Scientist: The target is a heavy-metal-associated domain-containing protein from Eubacteriales: MPKESAYFDVSNLTDKHDLKKIKKELDTFPGVNSVSVNPARHSVAVDFDSSGVSQTQLCSRLEKLGYQVTASRLEEHVM

The starting antibody Fv, numbered sequentially along each chain, is: VH: QVQLLESGAELARPGASVKLSCKASGYTFTTFQIQWVRQRPGQGLEWIGAILPLFLRKRYSQKFKGKATLTADTSSSTASMQLSSLASEDSAVYYCARLVSEDGYWGQGTSVTVSS VL: DIQMTQSPSSLSASLGGKVTITCKANQDERTVVAWYQHKPGKGPRLLIYYNYIRVSGISSRFSGSGSGRDYSFSISNLEPEDAATYYCLQIGSTDLTFGGGTKLEIK

Computed backbone of the complex, before any changes:
């Protein structure tokens, strides 16, 4: 299964409420394996199966929730 | 080293349009948001909008919707802003920047002068 | 849009002194603030982001604090090069907003 990690810098990430909201919303995608939210580092990392969700969809959901994504990158995992 | 190199000064008449460019180097252009800011003479800084080149996602301040149009060309690592329907109040220095990062990078500014 | 009211608009202070600049948001929404220094002929310089985190290499003489609607920025032990205009920038919503600026003169 194609496994990937997406990383997002999110300028308006501030606290635990953001953590809960983001994890809840991103976990609704069928391909998402885990969501890590770090308010102190202003980052979101998502491990996912690219057959069920894309980096673009994850970014769009964050923006729809009112989060400003200022940077994003992708890591593909082979094996 | 990260650099944002802006295009040269513009002189325009009222009602015209200009296109300002911002060439990025020293980093992966597509992964970081580019933001645009202006400063009118004797005034403070105003945020215009932002573009994330990876997704071509654009955001605009309400004040600048219909005035500014943001684009990005990944093949040349260049972000651009078109200003339309220019009026004297659009005379300003316009900056491109990476505003919300630990390092904060700014272009040198492009002067736009609108005169009749 | 969140509006930021920055105070004062200008101030004058002595070498070695301390100044405090404030920004107040007009809404209860979560506000995240950055602070910029801007000198004529140069691009703005980021000093503080995420309310109180100093950028690497920025002197500990610069500090930020605040929560809710009220945010403060202070410079201690003022030096001649601190003469500049300072701006808060609200980054807690999808649209960014600068405060009106504070011109600091060192006398």

Colleague: All structures and binding outcomes here are computer predictions, not measurements.

Scientist: Does a variant with heavy-chain Phe32→Ala plus light-chain Tyr50→Phe and Ser93→Gly gain or lose affinity?

Colleague: Neither; predicted affinity is about the same, so the starting design remains the current lead. Alanine gives up CDR-H1's packing on target Ala71, while Phe50 in CDR-L2 still rests against target Ser11 and His42 without the hydroxyl. The backbone of Gly93 in CDR-L3 gains a hydrogen bond to target Gln68, so losses and gains may cancel.

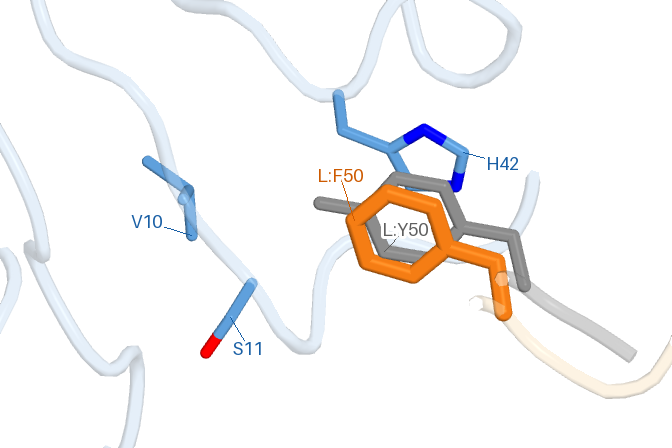
Light-chain Tyr50→Phe, with the old side chain gray, the new one orange, and target Val10, Ser11 and His42 blue. These views use one predicted model apiece and draw its polar contacts as dashes; only those that persist from model to model count as bonds in the text.

Scientist: Would light-chain Leu96→Tyr in CDR-L3 help or hurt?

Colleague: Neither, really, in the prediction, so it isn't kept. The ring packs against target Gln68, which leucine only grazes, but light-chain Gly92 loses its backbone hydrogen bond to target Asn12. It looks like an even trade.

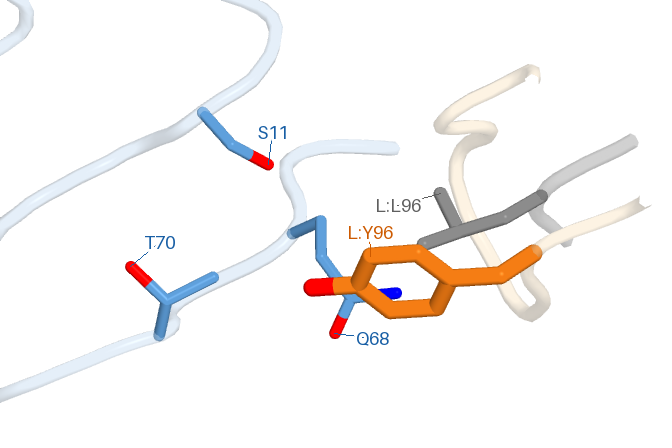
Light-chain Leu96→Tyr beside target Ser11, Gln68 and Thr70.

Scientist: Is a variant with heavy-chain Phe55→Glu plus light-chain Val32→Met and Ile91→Val a weaker or stronger partner?

Colleague: Weaker, the prediction suggests, and it has no reliable pose. In the current lead, Phe55 in CDR-H2 lies against Gln55, Thr56 and Cys59 on a target helix, while both light-chain residues only skim the target. A carboxylate may be a poor substitute for that ring, but the swaps aren't separated.

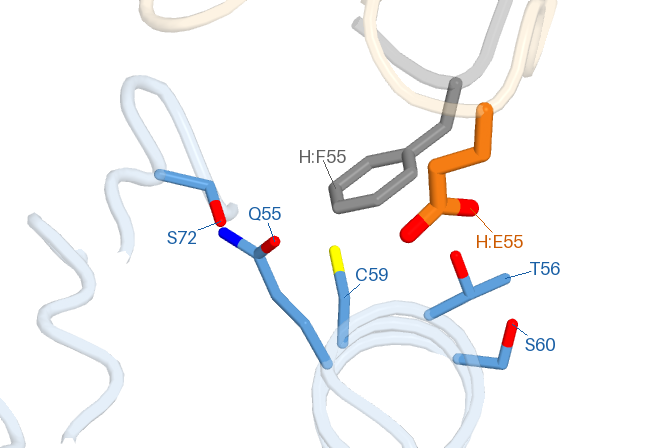
Heavy-chain Phe55→Glu beside target Gln55, Thr56 and Cys59.

Scientist: Is the interaction likely to be reinforced by heavy-chain Val100→Thr with light-chain Gly92→Tyr and Thr94→Trp?

Colleague: No, it's predicted to be severely undermined. In the current lead, Val100 in CDR-H3 contacts target Ser11 and Thr70, Gly92 bonds to target Asn12, and Thr94 sits against target Gly66. Two large rings may crowd CDR-L3, though the variant's placement is too uncertain to tell.

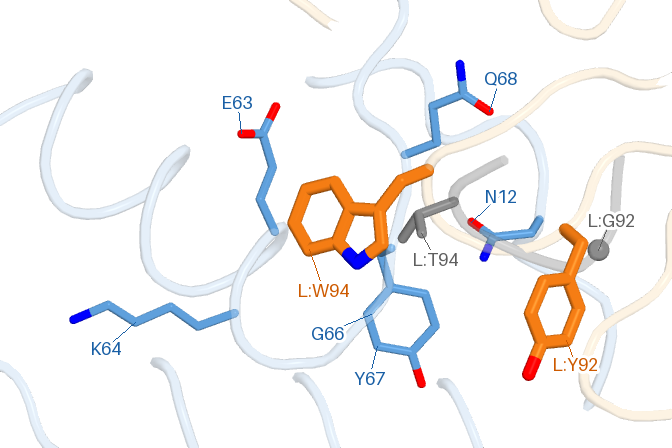
Light-chain Thr94→Trp and Gly92→Tyr near target Asn12, Gly66, Tyr67 and Gln68.

Scientist: What happens to binding if we go with heavy-chain Leu52→Val in CDR-H2?

Colleague: Predicted binding gets much weaker, with no dependable pose. Leucine only brushes Val69 and Thr70 of the target, so its contacts don't explain so large a loss. Perhaps the shorter, beta-branched valine supports the loop less well.

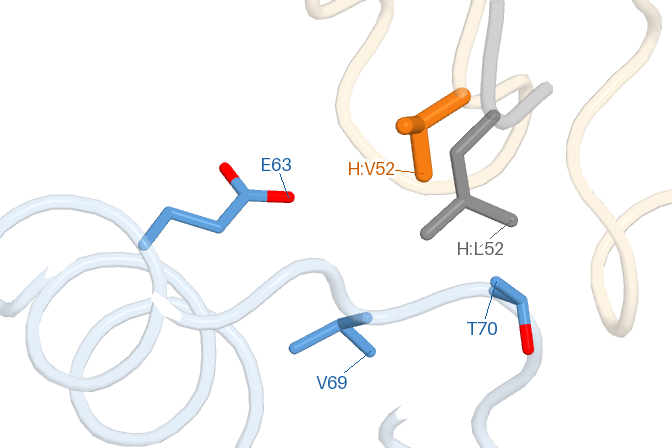
Heavy-chain Leu52→Val beside target Glu63, Val69 and Thr70.

Scientist: What would you expect light-chain Val32→Ile and Ser93→Gly to do to binding?

Colleague: I'd expect them to strengthen it, and both enter the current lead. With one more carbon, Ile32 in CDR-L1 packs against target loop residues Asn12 and Thr14, which valine scarcely reaches. Gly93 makes as little contact as serine, and light-chain Tyr50 gains a hydrogen bond to the target's Ser11 backbone. The added packing is a plausible cause, but glycine's flexibility could also contribute.

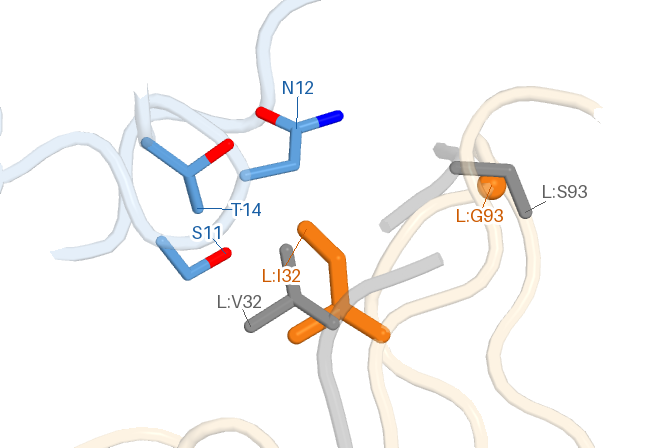
Light-chain Val32→Ile and Ser93→Gly with target Ser11, Asn12 and Thr14.

Scientist: Tell me whether heavy-chain Phe32→Trp with light-chain Arg30→Ser and Gly92→Arg gains or loses affinity.

Colleague: It loses a great deal of predicted affinity and can't be placed with confidence. In the current lead, Arg30 in CDR-L1 forms a salt bridge with target Asp18, bonds to the Asn12 backbone and leans on Tyr67. Serine has neither its charge nor its reach. The other swaps add bulk near target Ala71 and Asn12, so any of the three could be responsible.

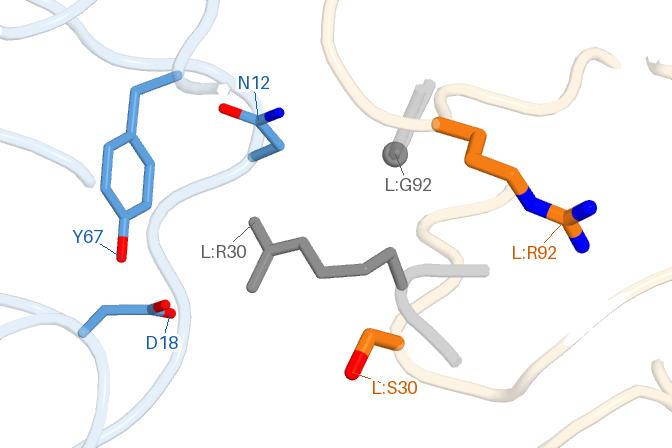
Light-chain Arg30→Ser and Gly92→Arg, laid onto the earlier design's pose, with target Asn12, Asp18 and Tyr67.

Scientist: Would heavy-chain Thr31→Asn in CDR-H1 help or hurt?

Colleague: Help, by a large predicted margin, and it joins the current lead. Both residues pack against Ser72 on a target strand and share a backbone-to-backbone hydrogen bond with it. Asparagine also reaches target Arg73. Its longer polar side chain may suit that polar stretch, although the visible change is small for such a gain.

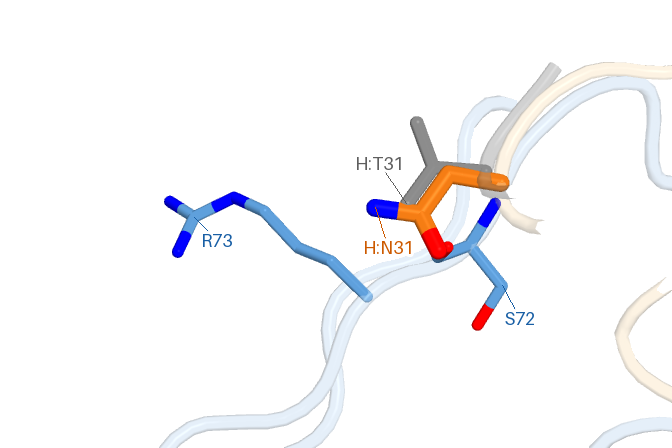
Heavy-chain Thr31→Asn beside target Ser72 and Arg73.

Scientist: Do heavy-chain Arg57→Gln and light-chain Ile32→Thr make a weaker or stronger partner?

Colleague: Weaker, as modelled. Arg57 in CDR-H2 forms a salt bridge with Glu63 on the target helix; neutral glutamine keeps contact but loses the charge pairing. The smaller Thr32 gives up the packing on target Asn12 and Thr14, and light-chain Tyr50 loses its bond to target Ser11. Either swap could account for the drop.

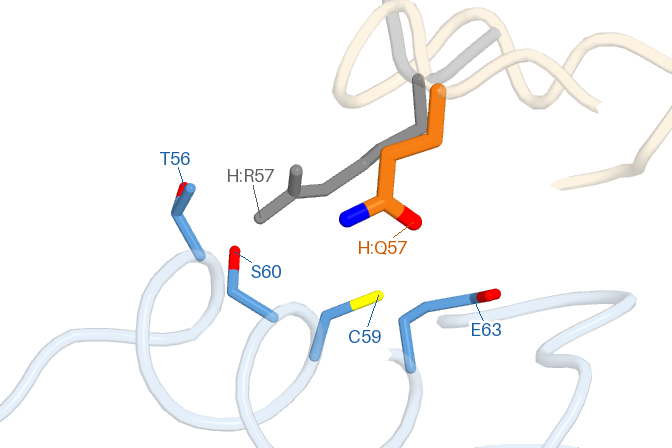
Heavy-chain Arg57→Gln near target Cys59, Ser60 and Glu63.

Scientist: Are heavy-chain Gln33→Lys and Phe55→Asn, with light-chain Ile91→Thr, likely to reinforce the interaction?

Colleague: No, the prediction has it greatly weakened. Lys33 in CDR-H1 keeps the backbone pairing with target Thr70 and adds hydrogen bonds to Gln68 and the Val69 backbone. Asn55 trades the ring's packing for hydrogen bonds to target Ser60 and Glu63, while Thr91 stays peripheral. Polar groups must shed water to bond, so the new bonds may not repay the lost packing.

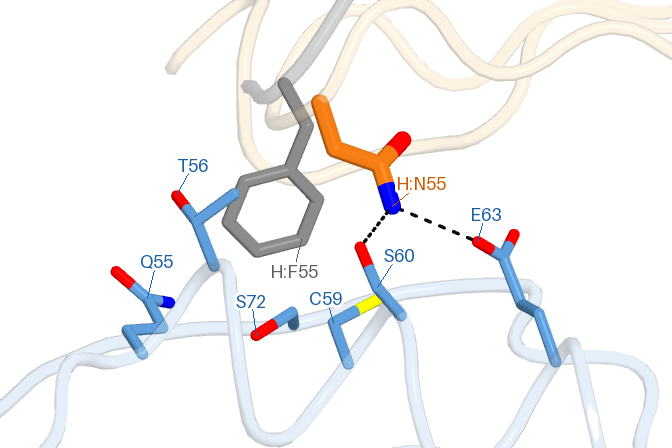
Heavy-chain Phe55→Asn with target Gln55, Thr56, Cys59, Ser60 and Glu63.

Scientist: What happens with light-chain Gly92→Arg alone?

Colleague: Computed binding gets much weaker. The backbone hydrogen bond to target Asn12 disappears, and arginine finds no stable partner. Light-chain Arg30 also shifts its hydrogen bond from the target's Asn12 backbone to Thr14. This spot probably needs glycine's small size or backbone freedom, which fits both earlier rounds that replace it.

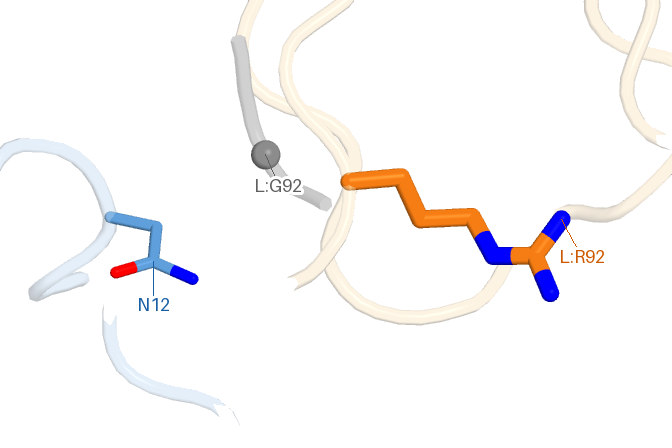
Light-chain Gly92→Arg beside target Asn12.

Scientist: What would you expect from heavy-chain Leu52→Phe with light-chain Arg30→Lys and Thr94→Leu?

Colleague: Stronger predicted binding, and all three pass into the current lead. Phe52 lies along target Val69, Thr70, Ala71 and Ser72, where leucine makes little contact. Leu94 extends the packing from target Gly66 to Tyr67 and Gln68, and its backbone bonds to Gln68, as does heavy-chain Gln33. Lys30 preserves the links to target Asp18 and Asn12. Broader hydrophobic coverage may explain the gain, though no single swap can take the credit.

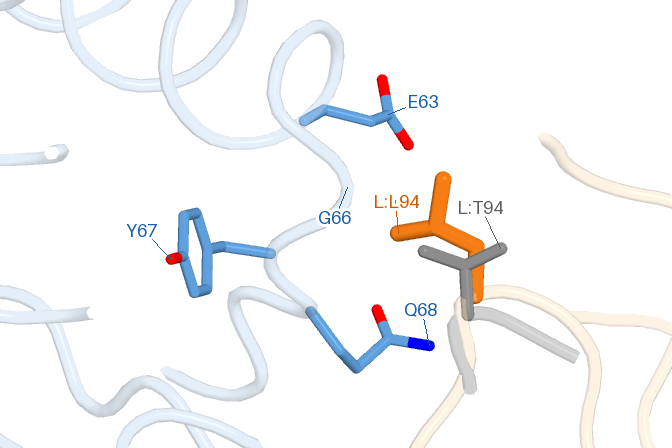
Light-chain Thr94→Leu beside target Gly66, Tyr67 and Gln68.

Scientist: Does the light-chain Gly93→Leu variant gain or lose affinity?

Colleague: It loses predicted affinity sharply. Leucine gains packing on target Gly66, but hydrogen bonds vanish elsewhere: light-chain Gly92 to target Asn12, light-chain Tyr50 to target Ser11, and heavy-chain Gln33 to target Gln68. Serine and glycine are both tolerated here, so the bulk probably disturbs how the loops sit.

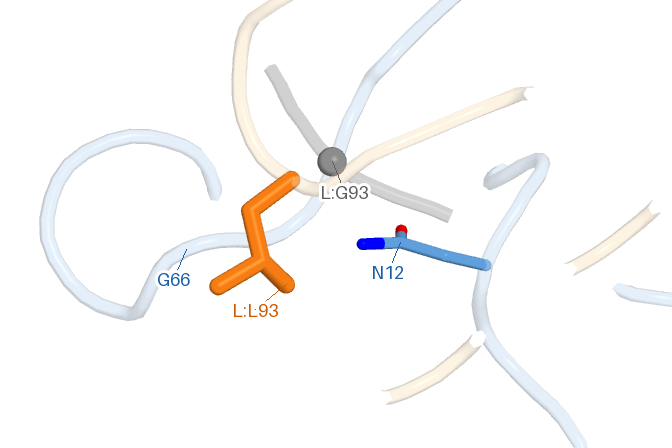
Light-chain Gly93→Leu with target Asn12 and Gly66.

Scientist: Is the antibody a weaker or stronger partner with heavy-chain Phe52→Ser and Leu54→Pro?

Colleague: Weaker, it appears from the prediction. Serine can't cover target Val69 through Ser72 as the ring does. Position 54 hardly meets the target either way, yet neighbouring heavy-chain Phe55 loses its hold on the target helix. The missing ring, a loop reshaped by proline, or both could be the cause.

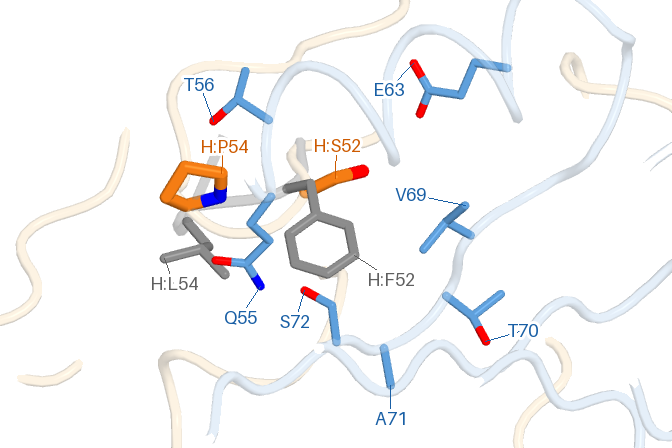
Heavy-chain Phe52→Ser and Leu54→Pro with target Gln55, Thr56 and Val69 through Ser72.

Scientist: Is binding likely to be reinforced by heavy-chain Phe55→Tyr and light-chain Leu94→Tyr?

Colleague: No, it's expected to weaken. Tyr55 gains a hydrogen bond to target Glu63 and contact with Ser60, but leaves Gln55 and Ser72. Tyr94 only grazes target Gln68, losing leucine's packing and backbone bond. Here too, a new hydrogen bond seems not to make up for a poorer fit.

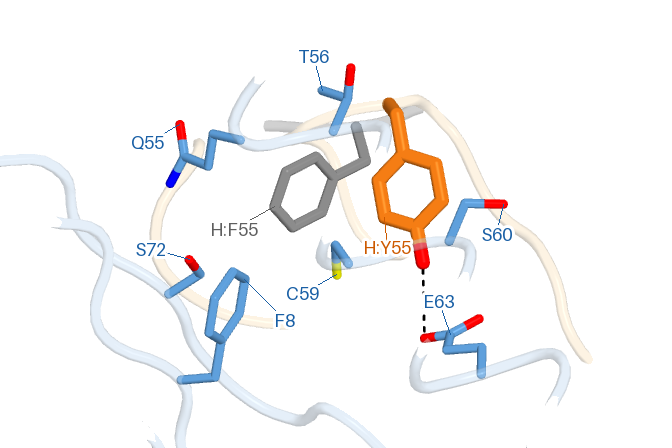
Heavy-chain Phe55→Tyr among target Gln55, Thr56, Cys59, Ser60, Glu63 and Ser72.

Scientist: What happens to binding with light-chain Lys30→Leu?

Colleague: It gets weaker in the prediction. Leucine's side chain can form neither the salt bridge with target Asp18 nor the hydrogen bond to the Asn12 backbone, and it merely brushes Thr14. Arginine and lysine both make those links, which suggests a need for a long, positive side chain.

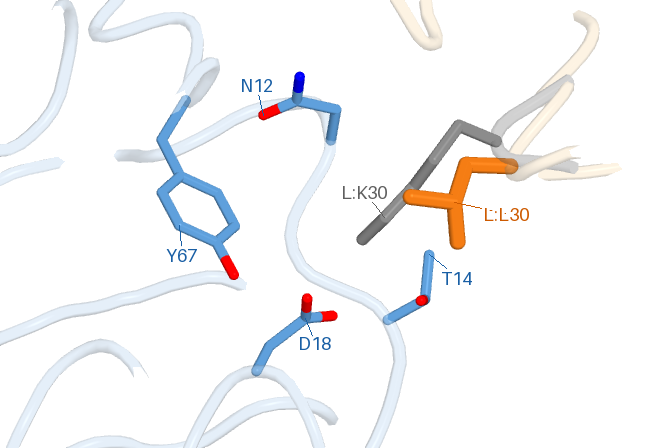
Light-chain Lys30→Leu near target Asn12, Thr14 and Asp18.

Scientist: What would you expect heavy-chain Phe32→Tyr and Phe55→Leu, with light-chain Ile32→Tyr, to do?

Colleague: Weaken binding, going by the prediction, so the current lead stays. Heavy-chain Tyr32 still rests on target Ala71, but Leu55 covers only target Thr56 and Cys59, and heavy-chain Phe52 slips off target Thr70 and Ser72. Light-chain Tyr32 reaches target His42 and bonds to the Leu13 backbone, while light-chain Lys30 loses its salt bridge. The losses apparently outweigh the gains.

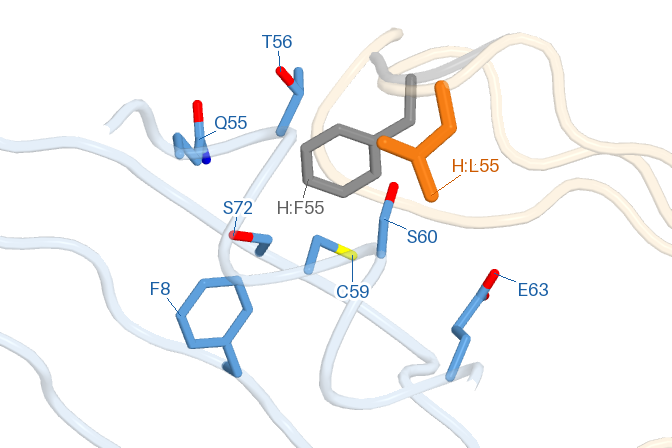
Heavy-chain Phe55→Leu beside target Gln55, Thr56, Cys59 and Ser72.

Scientist: Which design comes out best overall?

Colleague: The one carrying heavy-chain Thr31→Asn and Leu52→Phe with light-chain Arg30→Lys, Val32→Ile, Ser93→Gly and Thr94→Leu. It is predicted to bind far better than the start, with a confidently modelled interface. Its sequence is: VH: QVQLLESGAELARPGASVKLSCKASGYTFTNFQIQWVRQRPGQGLEWIGAIFPLFLRKRYSQKFKGKATLTADTSSSTASMQLSSLASEDSAVYYCARLVSEDGYWGQGTSVTVSS VL: DIQMTQSPSSLSASLGGKVTITCKANQDEKTIVAWYQHKPGKGPRLLIYYNYIRVSGISSRFSGSGSGRDYSFSISNLEPEDAATYYCLQIGGLDLTFGGGTKLEIK

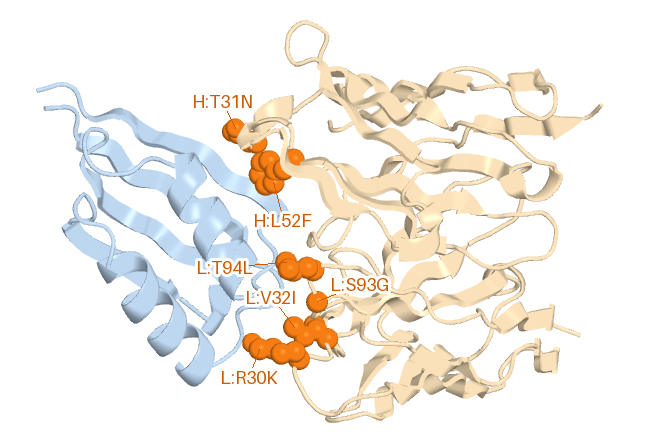
The whole final complex, with the target pale blue, the binder pale orange and the side chains that differ from the start as orange spheres.

Scientist: So what does this target want from a binder?

Colleague: Along the target strand from Thr70 to Arg73, the predictions favor backbone pairing through heavy-chain Asn31 and Gln33, with heavy-chain Phe32 and Phe52 packed alongside. Asn31 is the only gain traced to a single swap. On the target helix, they favor heavy-chain Phe55 over Gln55, Thr56 and Cys59, and positive heavy-chain Arg57 opposite Glu63.

On the light chain, they favor lysine or arginine at 30 for target Asp18, Ile32 against target Asn12, a ring at 50 against target Ser11 and His42, and Leu94 along target Gly66 to Gln68. Light-chain position 92 does best as glycine, and 93 as something small.

They argue against bulk at light-chain 92 or 93, losing the charge at light-chain 30, and shrinking heavy-chain 52. Every replacement of heavy-chain Phe55, and each large ring at light-chain 94, also fares worse, though always in company with other swaps.